Scientist: Which surface of the target does this nanobody cover?

Colleague: A largely helical patch, with neighbouring loops, on a YjgF-like protein from Geoglossaceae. It mixes hydrophobic side chains with acidic and basic ones. All structures and outcomes here are computed, with no experiment to confirm them.

Scientist: The target sequence is: MSALAHVTPPGSAPPYKDLFSNATIVPSGAKLAFISSQWACDSEGNLIEGGKGDYKAQAKKTWENIMIILKGLGCGMKDVAFKKNCFVEFSDDIAKVCIEGALEAIGPEEAEYFFKSANSYGGYAHFHKPDVLFMVDIVVALPN

The starting nanobody, our first baseline, is: EVQLVESGGGLVQAGGSLRLSCVASGIGSNLNSMAWYRQPPGNERDWVATIVNDNLFYADSVKGRFTVSRDNAKNTLYLQMNSLEPEDTATYYCWDMKKDIWGQGTLVTVSS

Co-folded model of the target and the binder:
């Protein structure tokens, strides 16, 4: 069970497509980990083969990379308080294929919590590498 | 307590179609956050499709061939499977993601 509370207060504006909560509440005393932006980086620091022009492939690898970090911190998707999804271009179709990529990358245990945390979707003009299309910033409430 | 019961599996030739049903029952049951997974023989469960409210998501291996729908009046989730391939052979499970409840599965066998 997650220690986080995910809420959409009555009367608040609906979350985007009802895909996440308007707020995530972290319990008193929890340590927060701010995770550097993750992207479809291979072990050598390069964009993965086959990722150029492919939002879904980049999202899948991005989420694989995130799961490695979460495991290393002794936590999982149940401990994620906030996700900021960053796109070079944004459309409903791009968001959809990126979610599909994430769902292919994570198991059912993690998928249960993927749609619960507070979440942001936003467009960027570009990232530090020109072929990178997708990044995710994550805040985690570490378990005690 | 919510329960999920899958049905509609069976033996079908490659190129054929099947429609799977997942009937949800019990107090508090709804179809707002549901998924289909499949477990090929001797392998782990693979994601097939997800519906969250009115948003549909599909794995690449099934996109264009499989369609998720629901009938809220019957509290039933459907998976329409067209153009079946032998690689689609698996036990198919429906999953209530919010309640973390799985059905018992229904076997689909696709012969070449």
């Amino acid at each position: 069970m997650s220690a986080l509370a995910h809420v959409t207060p009555p009367g608040s504006a609906p979350p985007y497509k009802d895909l996440f909560s308007n707020a995530t509440i972290v319990p008193s005393g929890a340590k927060l980990a701010f995770i550097s932006s993750q992207w479809a980086c291979d072990s050598e620091g390069n964009l993965i083969e086959g990722g150029k022009g492919d939002y879904k492939a980049q999202a899948k690898k991005t989420w694989e990379n995130i799961m490695i970090i979460l495991k290393g911190l002794g936590c999982g998707m149940k401990d994620v308080a906030f996700k900021k999804n960053c796109f070079v271009e944004f459309s409903d179709d791009i968001a959809k294929v990126c979610i599909e990529g994430a769902l292919e990358a994570i198991g059912p245990e993690e998928a249960e919590y993927f749609f619960k945390s507070a979440n942001s979707y936003g467009g960027y003009a570009h990232f530090h590498k020109p072929d990178v299309l997708f990044m995710v910033d994550i805040v985690v409430a570490l378990p005690n | 307590e919510v329960q999920l019961v899958e049905s509609g599996g069976g033996l079908v030739q490659a190129g054929g179609s099947l429609r799977l049903s997942c009937v949800a029952s019990g107090i508090g049951s709804n179809l707002n956050s549901m998924a289909w997974y499949r477990q090929p023989p001797g392998n782990e469960r693979d994601w097939v499709a997800t519906i969250v409210n009115d948003n549909l998501f599909y794995a690449d291996s099934v996109k264009g061939r499989f369609t998720v729908s629901r009938d809220n009046a019957k509290n039933t989730l459907y998976l329409q499977m067209n153009s079946l391939e032998p690689e689609d052979t698996a036990t198919y499970y429906c999953w209530d993601m919010k309640k973390d409840i799985w059905g018992q599965g229904t076997l689909v066998t696709v012969s070449s």

Numbering runs sequentially along each chain, not by an antibody scheme. In the binder's CDR2, Asn55 hydrogen-bonds to the backbone of target Lys17 and touches Lys17 and Leu19. Would Asn55Asp lose grip?

Colleague: Yes, its predicted grip loosens greatly. No reliable binding pose emerges. A negative charge may be a poor partner for that backbone.

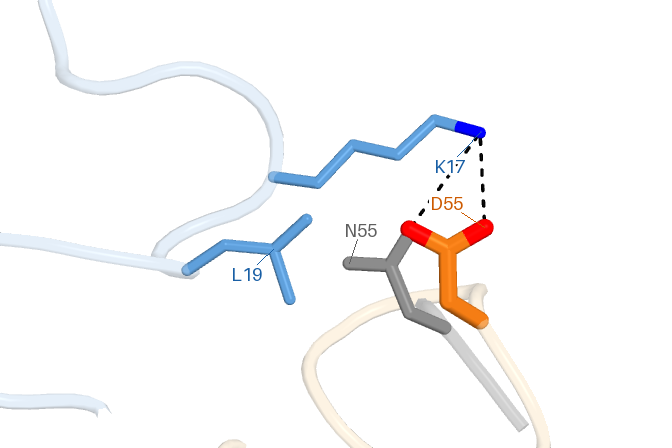
Asn55Asp is shown with the old side chain gray, the new one orange, and target Lys17 and Leu19 blue. The close-ups each come from a single predicted structure, whose polar contacts are dashed; the text follows the consensus of the predictions, so the two can differ.

Scientist: Ala59 in CDR2 only grazes target Lys56 and Glu104. Should I expect Ala59Pro to boost binding?

Colleague: No, expect little change. Proline rests against Glu104, while binder Leu56 loses its backbone hydrogen bond to target Lys96. The effects may be small or offsetting.

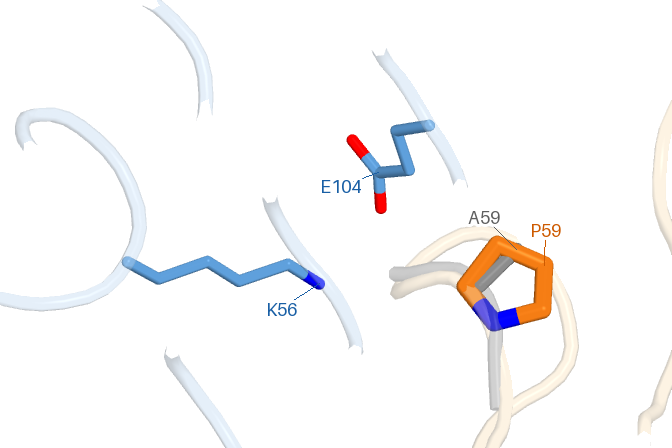
Ala59Pro is shown with target Lys56 and Glu104.

Scientist: Back at binder Asn55, beside target Lys17 and Leu19, what is the expected affinity change for Asn55Lys?

Colleague: A large decrease, with no dependable pose. Both charges fail, suggesting that the site suits a compact, neutral hydrogen-bonding group.

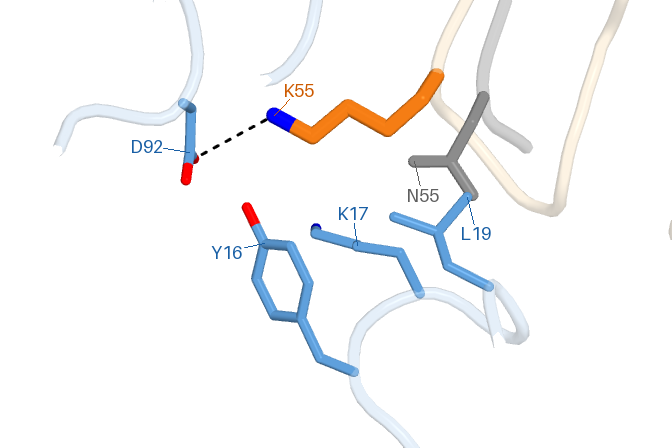
Asn55Lys is shown with target Tyr16, Lys17, Leu19 and Asp92.

Scientist: Phe57 in CDR2 nestles among target Leu19, Lys96, Ile99, Glu100, Leu103 and Phe115. Is Phe57His worse at binding than the baseline?

Colleague: Yes, it is predicted to be far worse, and its placement is uncertain. Histidine's smaller, polar ring probably suits this greasy pocket poorly.

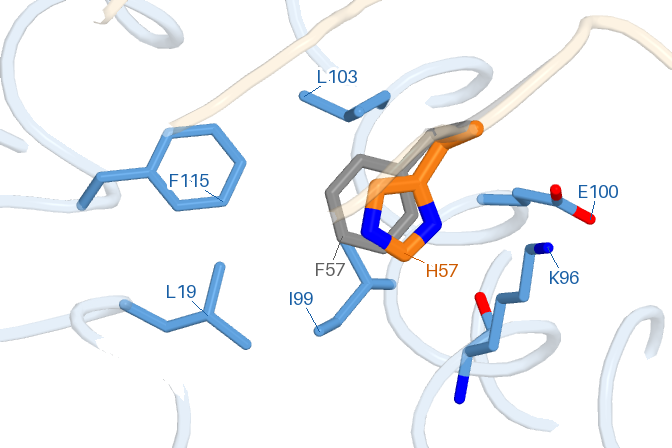
Phe57His is overlaid on the baseline pose, near target Leu19, Ile99, Leu103 and Phe115.

Scientist: Is Phe57Val, in that same pocket, an upgrade?

Colleague: No, a steep predicted downgrade, again without a trustworthy pose. Valine is hydrophobic but presumably too short to fill the space.

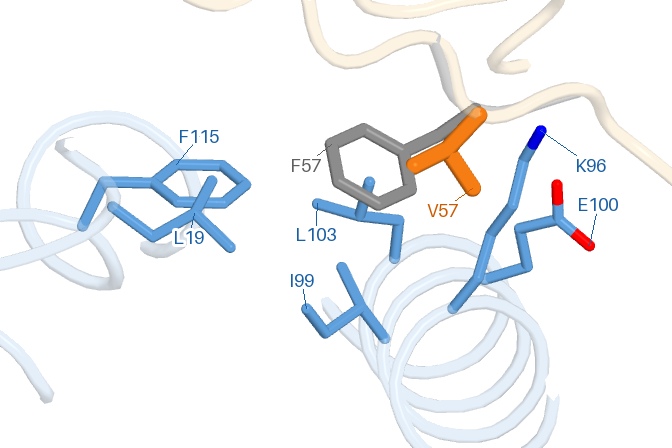
Phe57Val is overlaid on the baseline pose, near target Leu19, Ile99, Leu103 and Phe115.

Scientist: True or false: enlarging that ring with Phe57Trp would cost some binding.

Colleague: True, much of the predicted binding is lost, and no convincing complex forms. Tryptophan may be too bulky, so the pocket seems selective for shape too.

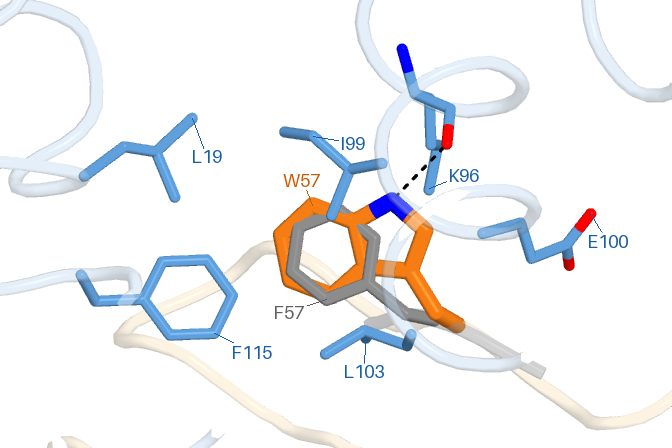
Phe57Trp is shown with target Leu19, Ile99, Leu103 and Phe115.

Scientist: Asn53 in CDR2 touches target Asp18 and hydrogen-bonds to its backbone. Would Asn53Ser loosen the grip?

Colleague: No, the modelled grip stays about the same. Serine makes its own hydrogen bond to Asp18, which probably compensates, though binder Leu56 loses its bond to target Lys96. The baseline keeps Asn53.

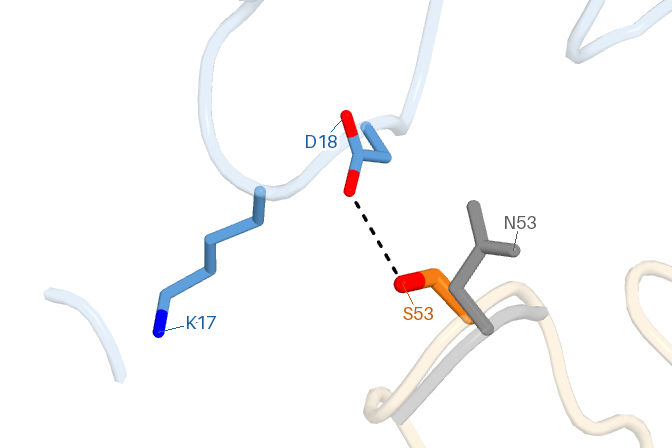
Asn53Ser is shown with target Lys17 and Asp18.

Scientist: Asp54 in CDR2 has no lasting contact with the target. Should I expect a boost from Asp54Arg?

Colleague: Yes, a boost is predicted, and this becomes the baseline. Arginine finds no consistent partner either, and binder Leu56 loses its backbone bond, so contacts don't explain the gain. Removing a negative charge near target Asp18 might help.

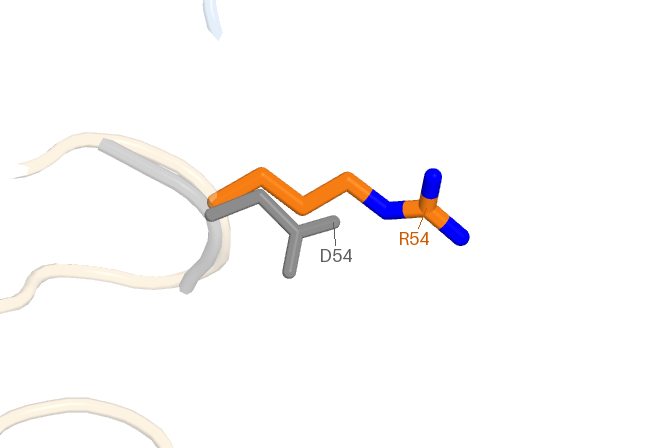
Asp54Arg is shown with no target residue close enough to draw.

Scientist: Asp100 in CDR3 lies against target Glu112, acid beside acid. How is affinity expected to change with Asp100Lys?

Colleague: It increases in the prediction, and the change joins the baseline. Lysine forms a salt bridge with Glu112 and touches target Glu109, plausibly turning repulsion into attraction. Binder Trp95 also trades contact with target Ala111 and Glu112 for Glu109 and a hydrogen bond to the Pro108 backbone.

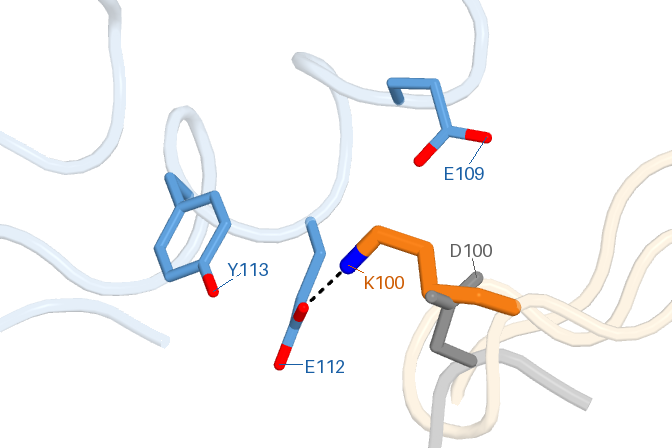
Asp100Lys is shown with target Glu109, Glu112 and Tyr113.

Scientist: Lys100Asn replaces that new partner of Glu109 and Glu112. Does it bind worse than the baseline?

Colleague: Yes, far worse by prediction, so lysine stays. Asparagine touches Glu112 without a salt bridge, binder Trp95 reverts to its earlier contacts, and binder Met97 loses touch with Glu112. Positive charge seems to matter here, beyond simply removing the acid.

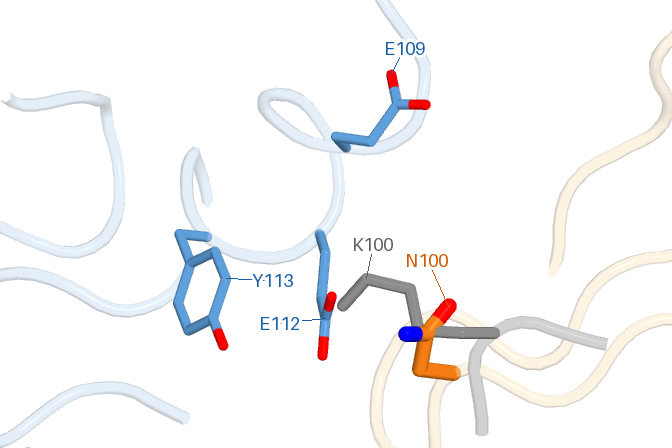
Lys100Asn is shown with target Glu109, Glu112 and Tyr113.

Scientist: Ser33 in CDR1 makes no persistent target contact. Is Ser33Arg an upgrade?

Colleague: Yes, a predicted upgrade, and it is carried forward. Arginine reaches target Glu112 and Lys116, forming a salt bridge with the former and a hydrogen bond to the Phe115 backbone. These gains apparently outweigh both the nearby positive charge of Lys116 and the loss of binder Lys100's bridge to Glu112.

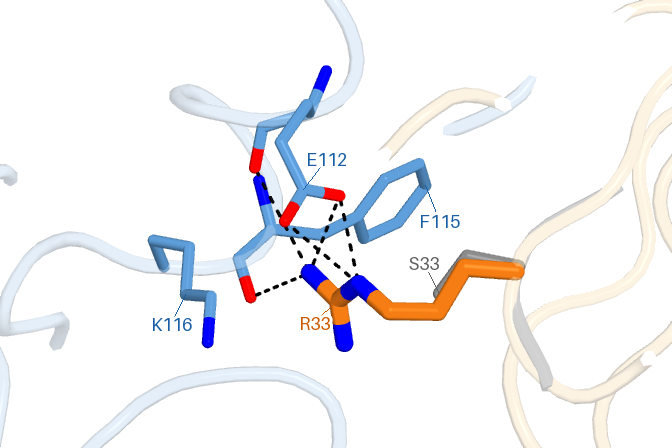
Ser33Arg is shown with target Glu112, Phe115 and Lys116.

Scientist: Met97 in CDR3 now lies against target Ala111, Glu112 and Phe115. True or false: Met97Ile would cost binding.

Colleague: True, computed binding falls. Isoleucine keeps Ala111 and Glu112 but misses Phe115. The Glu112 salt bridge passes from binder Arg33 back to Lys100, and binder Asp60 loses its backbone bond to target Glu104. Methionine's longer, flexible chain probably fits better.

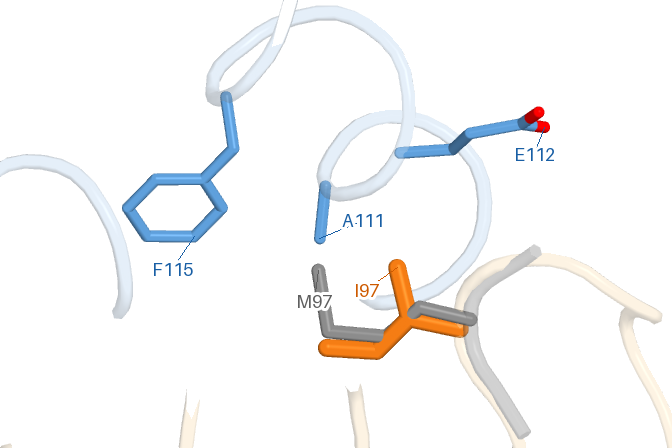
Met97Ile is shown with target Ala111, Glu112 and Phe115.

Scientist: Thr50 in CDR2 touches target Leu103. Would the Thr50Leu variant lose grip?

Colleague: Yes, its predicted grip loosens, although leucine keeps Leu103 and adds target Phe115. The contacts don't account for this, but crowding is a possibility.

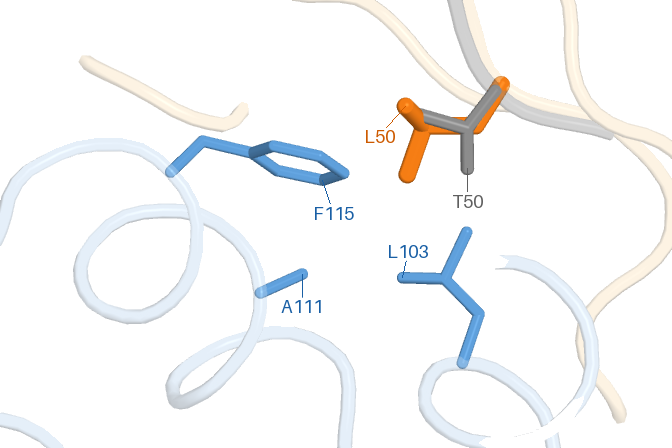
Thr50Leu is shown with target Leu103, Ala111 and Phe115.

Scientist: Leu56 in CDR2 now just brushes target Lys96 and Glu100. Should Leu56Val boost binding?

Colleague: No, expect no real change, and leucine stays. Valine restores the backbone hydrogen bond to Lys96, which seems to count for little.

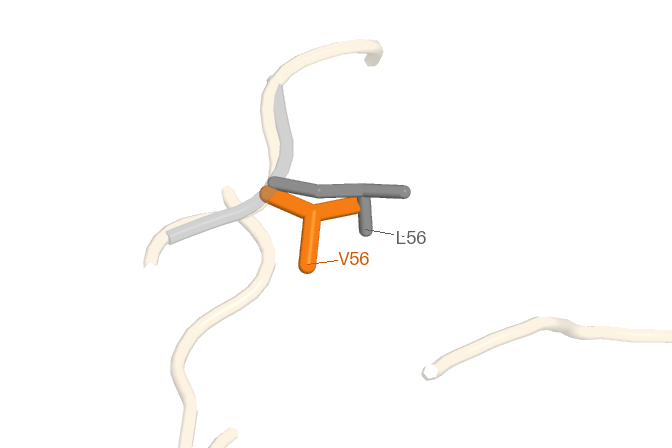
Leu56Val is shown with no target residue near enough to draw.

Scientist: Tyr58 in CDR2 hydrogen-bonds through its backbone to target Glu100. What affinity change is expected for Tyr58Ile?

Colleague: None to speak of, so the baseline stands. Isoleucine keeps that bond, though binder Asp60 loses its own to target Glu104. The main chain probably does the work at this position.

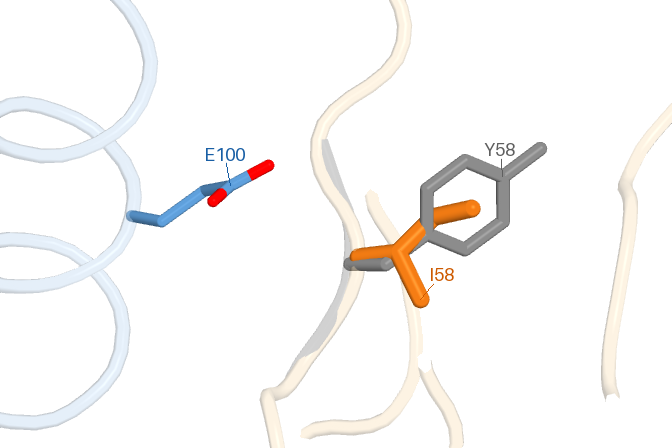
Tyr58Ile is shown with target Glu100.

Scientist: Binder Ala59 still skims target Lys56 and Glu104. Is Ala59Asp a worse binder than the baseline?

Colleague: Yes, it is modelled as worse. Aspartate sits near Glu104, while binder Asp60 loses its backbone bond there and ends up near target Glu100. Repulsion between acids is a likely cause, consistent with neutral proline being tolerated.

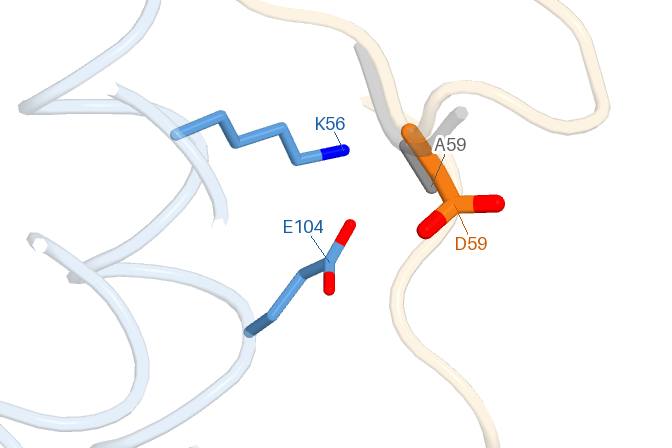
Ala59Asp is shown with target Lys56 and Glu104.

Scientist: In the current baseline, binder Arg54 has a salt bridge with target Asp18. Is Arg54Asn an upgrade?

Colleague: No, more of a predicted sidegrade, so arginine stays. Asparagine holds no stable target contact yet does about as well. That suggests the earlier gain comes mainly from removing aspartate.

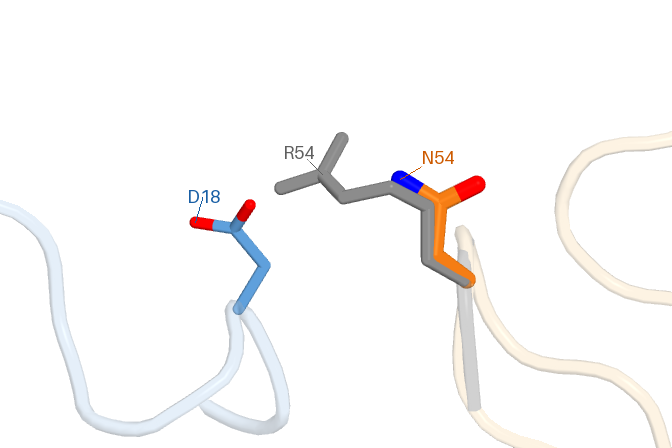
Arg54Asn is shown with target Asp18.

Scientist: Which design comes out best overall?

Colleague: The one carrying Ser33Arg, Asp54Arg and Asp100Lys. It is predicted to bind far better than the start, with a confidently modelled interface.

Its sequence is: EVQLVESGGGLVQAGGSLRLSCVASGIGSNLNRMAWYRQPPGNERDWVATIVNRNLFYADSVKGRFTVSRDNAKNTLYLQMNSLEPEDTATYYCWDMKKKIWGQGTLVTVSS

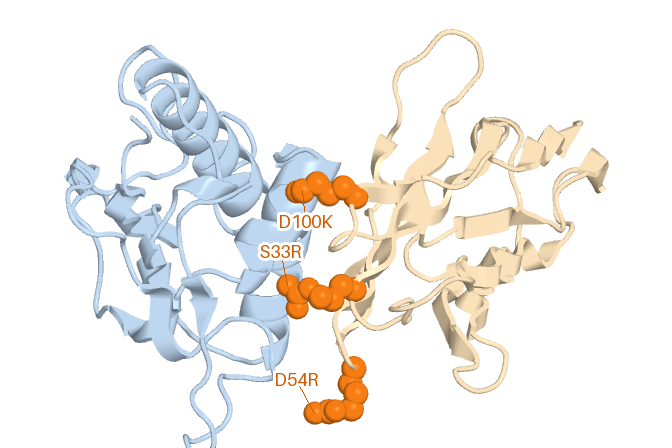
The final complex is shown with the target pale blue, the binder pale orange, and side chains that differ from the start as orange spheres.

Scientist: So what does this target want from a binder?

Colleague: The predictions favor a closely fitted hydrophobic centre. Binder Phe57 fills the pocket around target Leu19, Ile99, Leu103 and Phe115, with flexible Met97 and small Thr50 from the binder nearby. Binder Asn55 supplies a neutral amide for the target's Lys17 backbone.

They also favor positive charge facing target Glu109 and Glu112, from binder Arg33 and Lys100, although only Arg33 keeps the salt bridge in the final model. Binder Tyr37, Trp95 and Trp102 surround target Pro108, Trp47 covers target Leu103, and binder Asp60 and Lys63 add salt bridges, but no variant tests these. Binder positions 53, 56 and 58 tolerate the replacements tried.

The predictions argue against acids at binder positions 54, 59 and 100, either charge at 55, resizing Phe57, shortening Met97, and adding bulk at 50 just to gain a contact.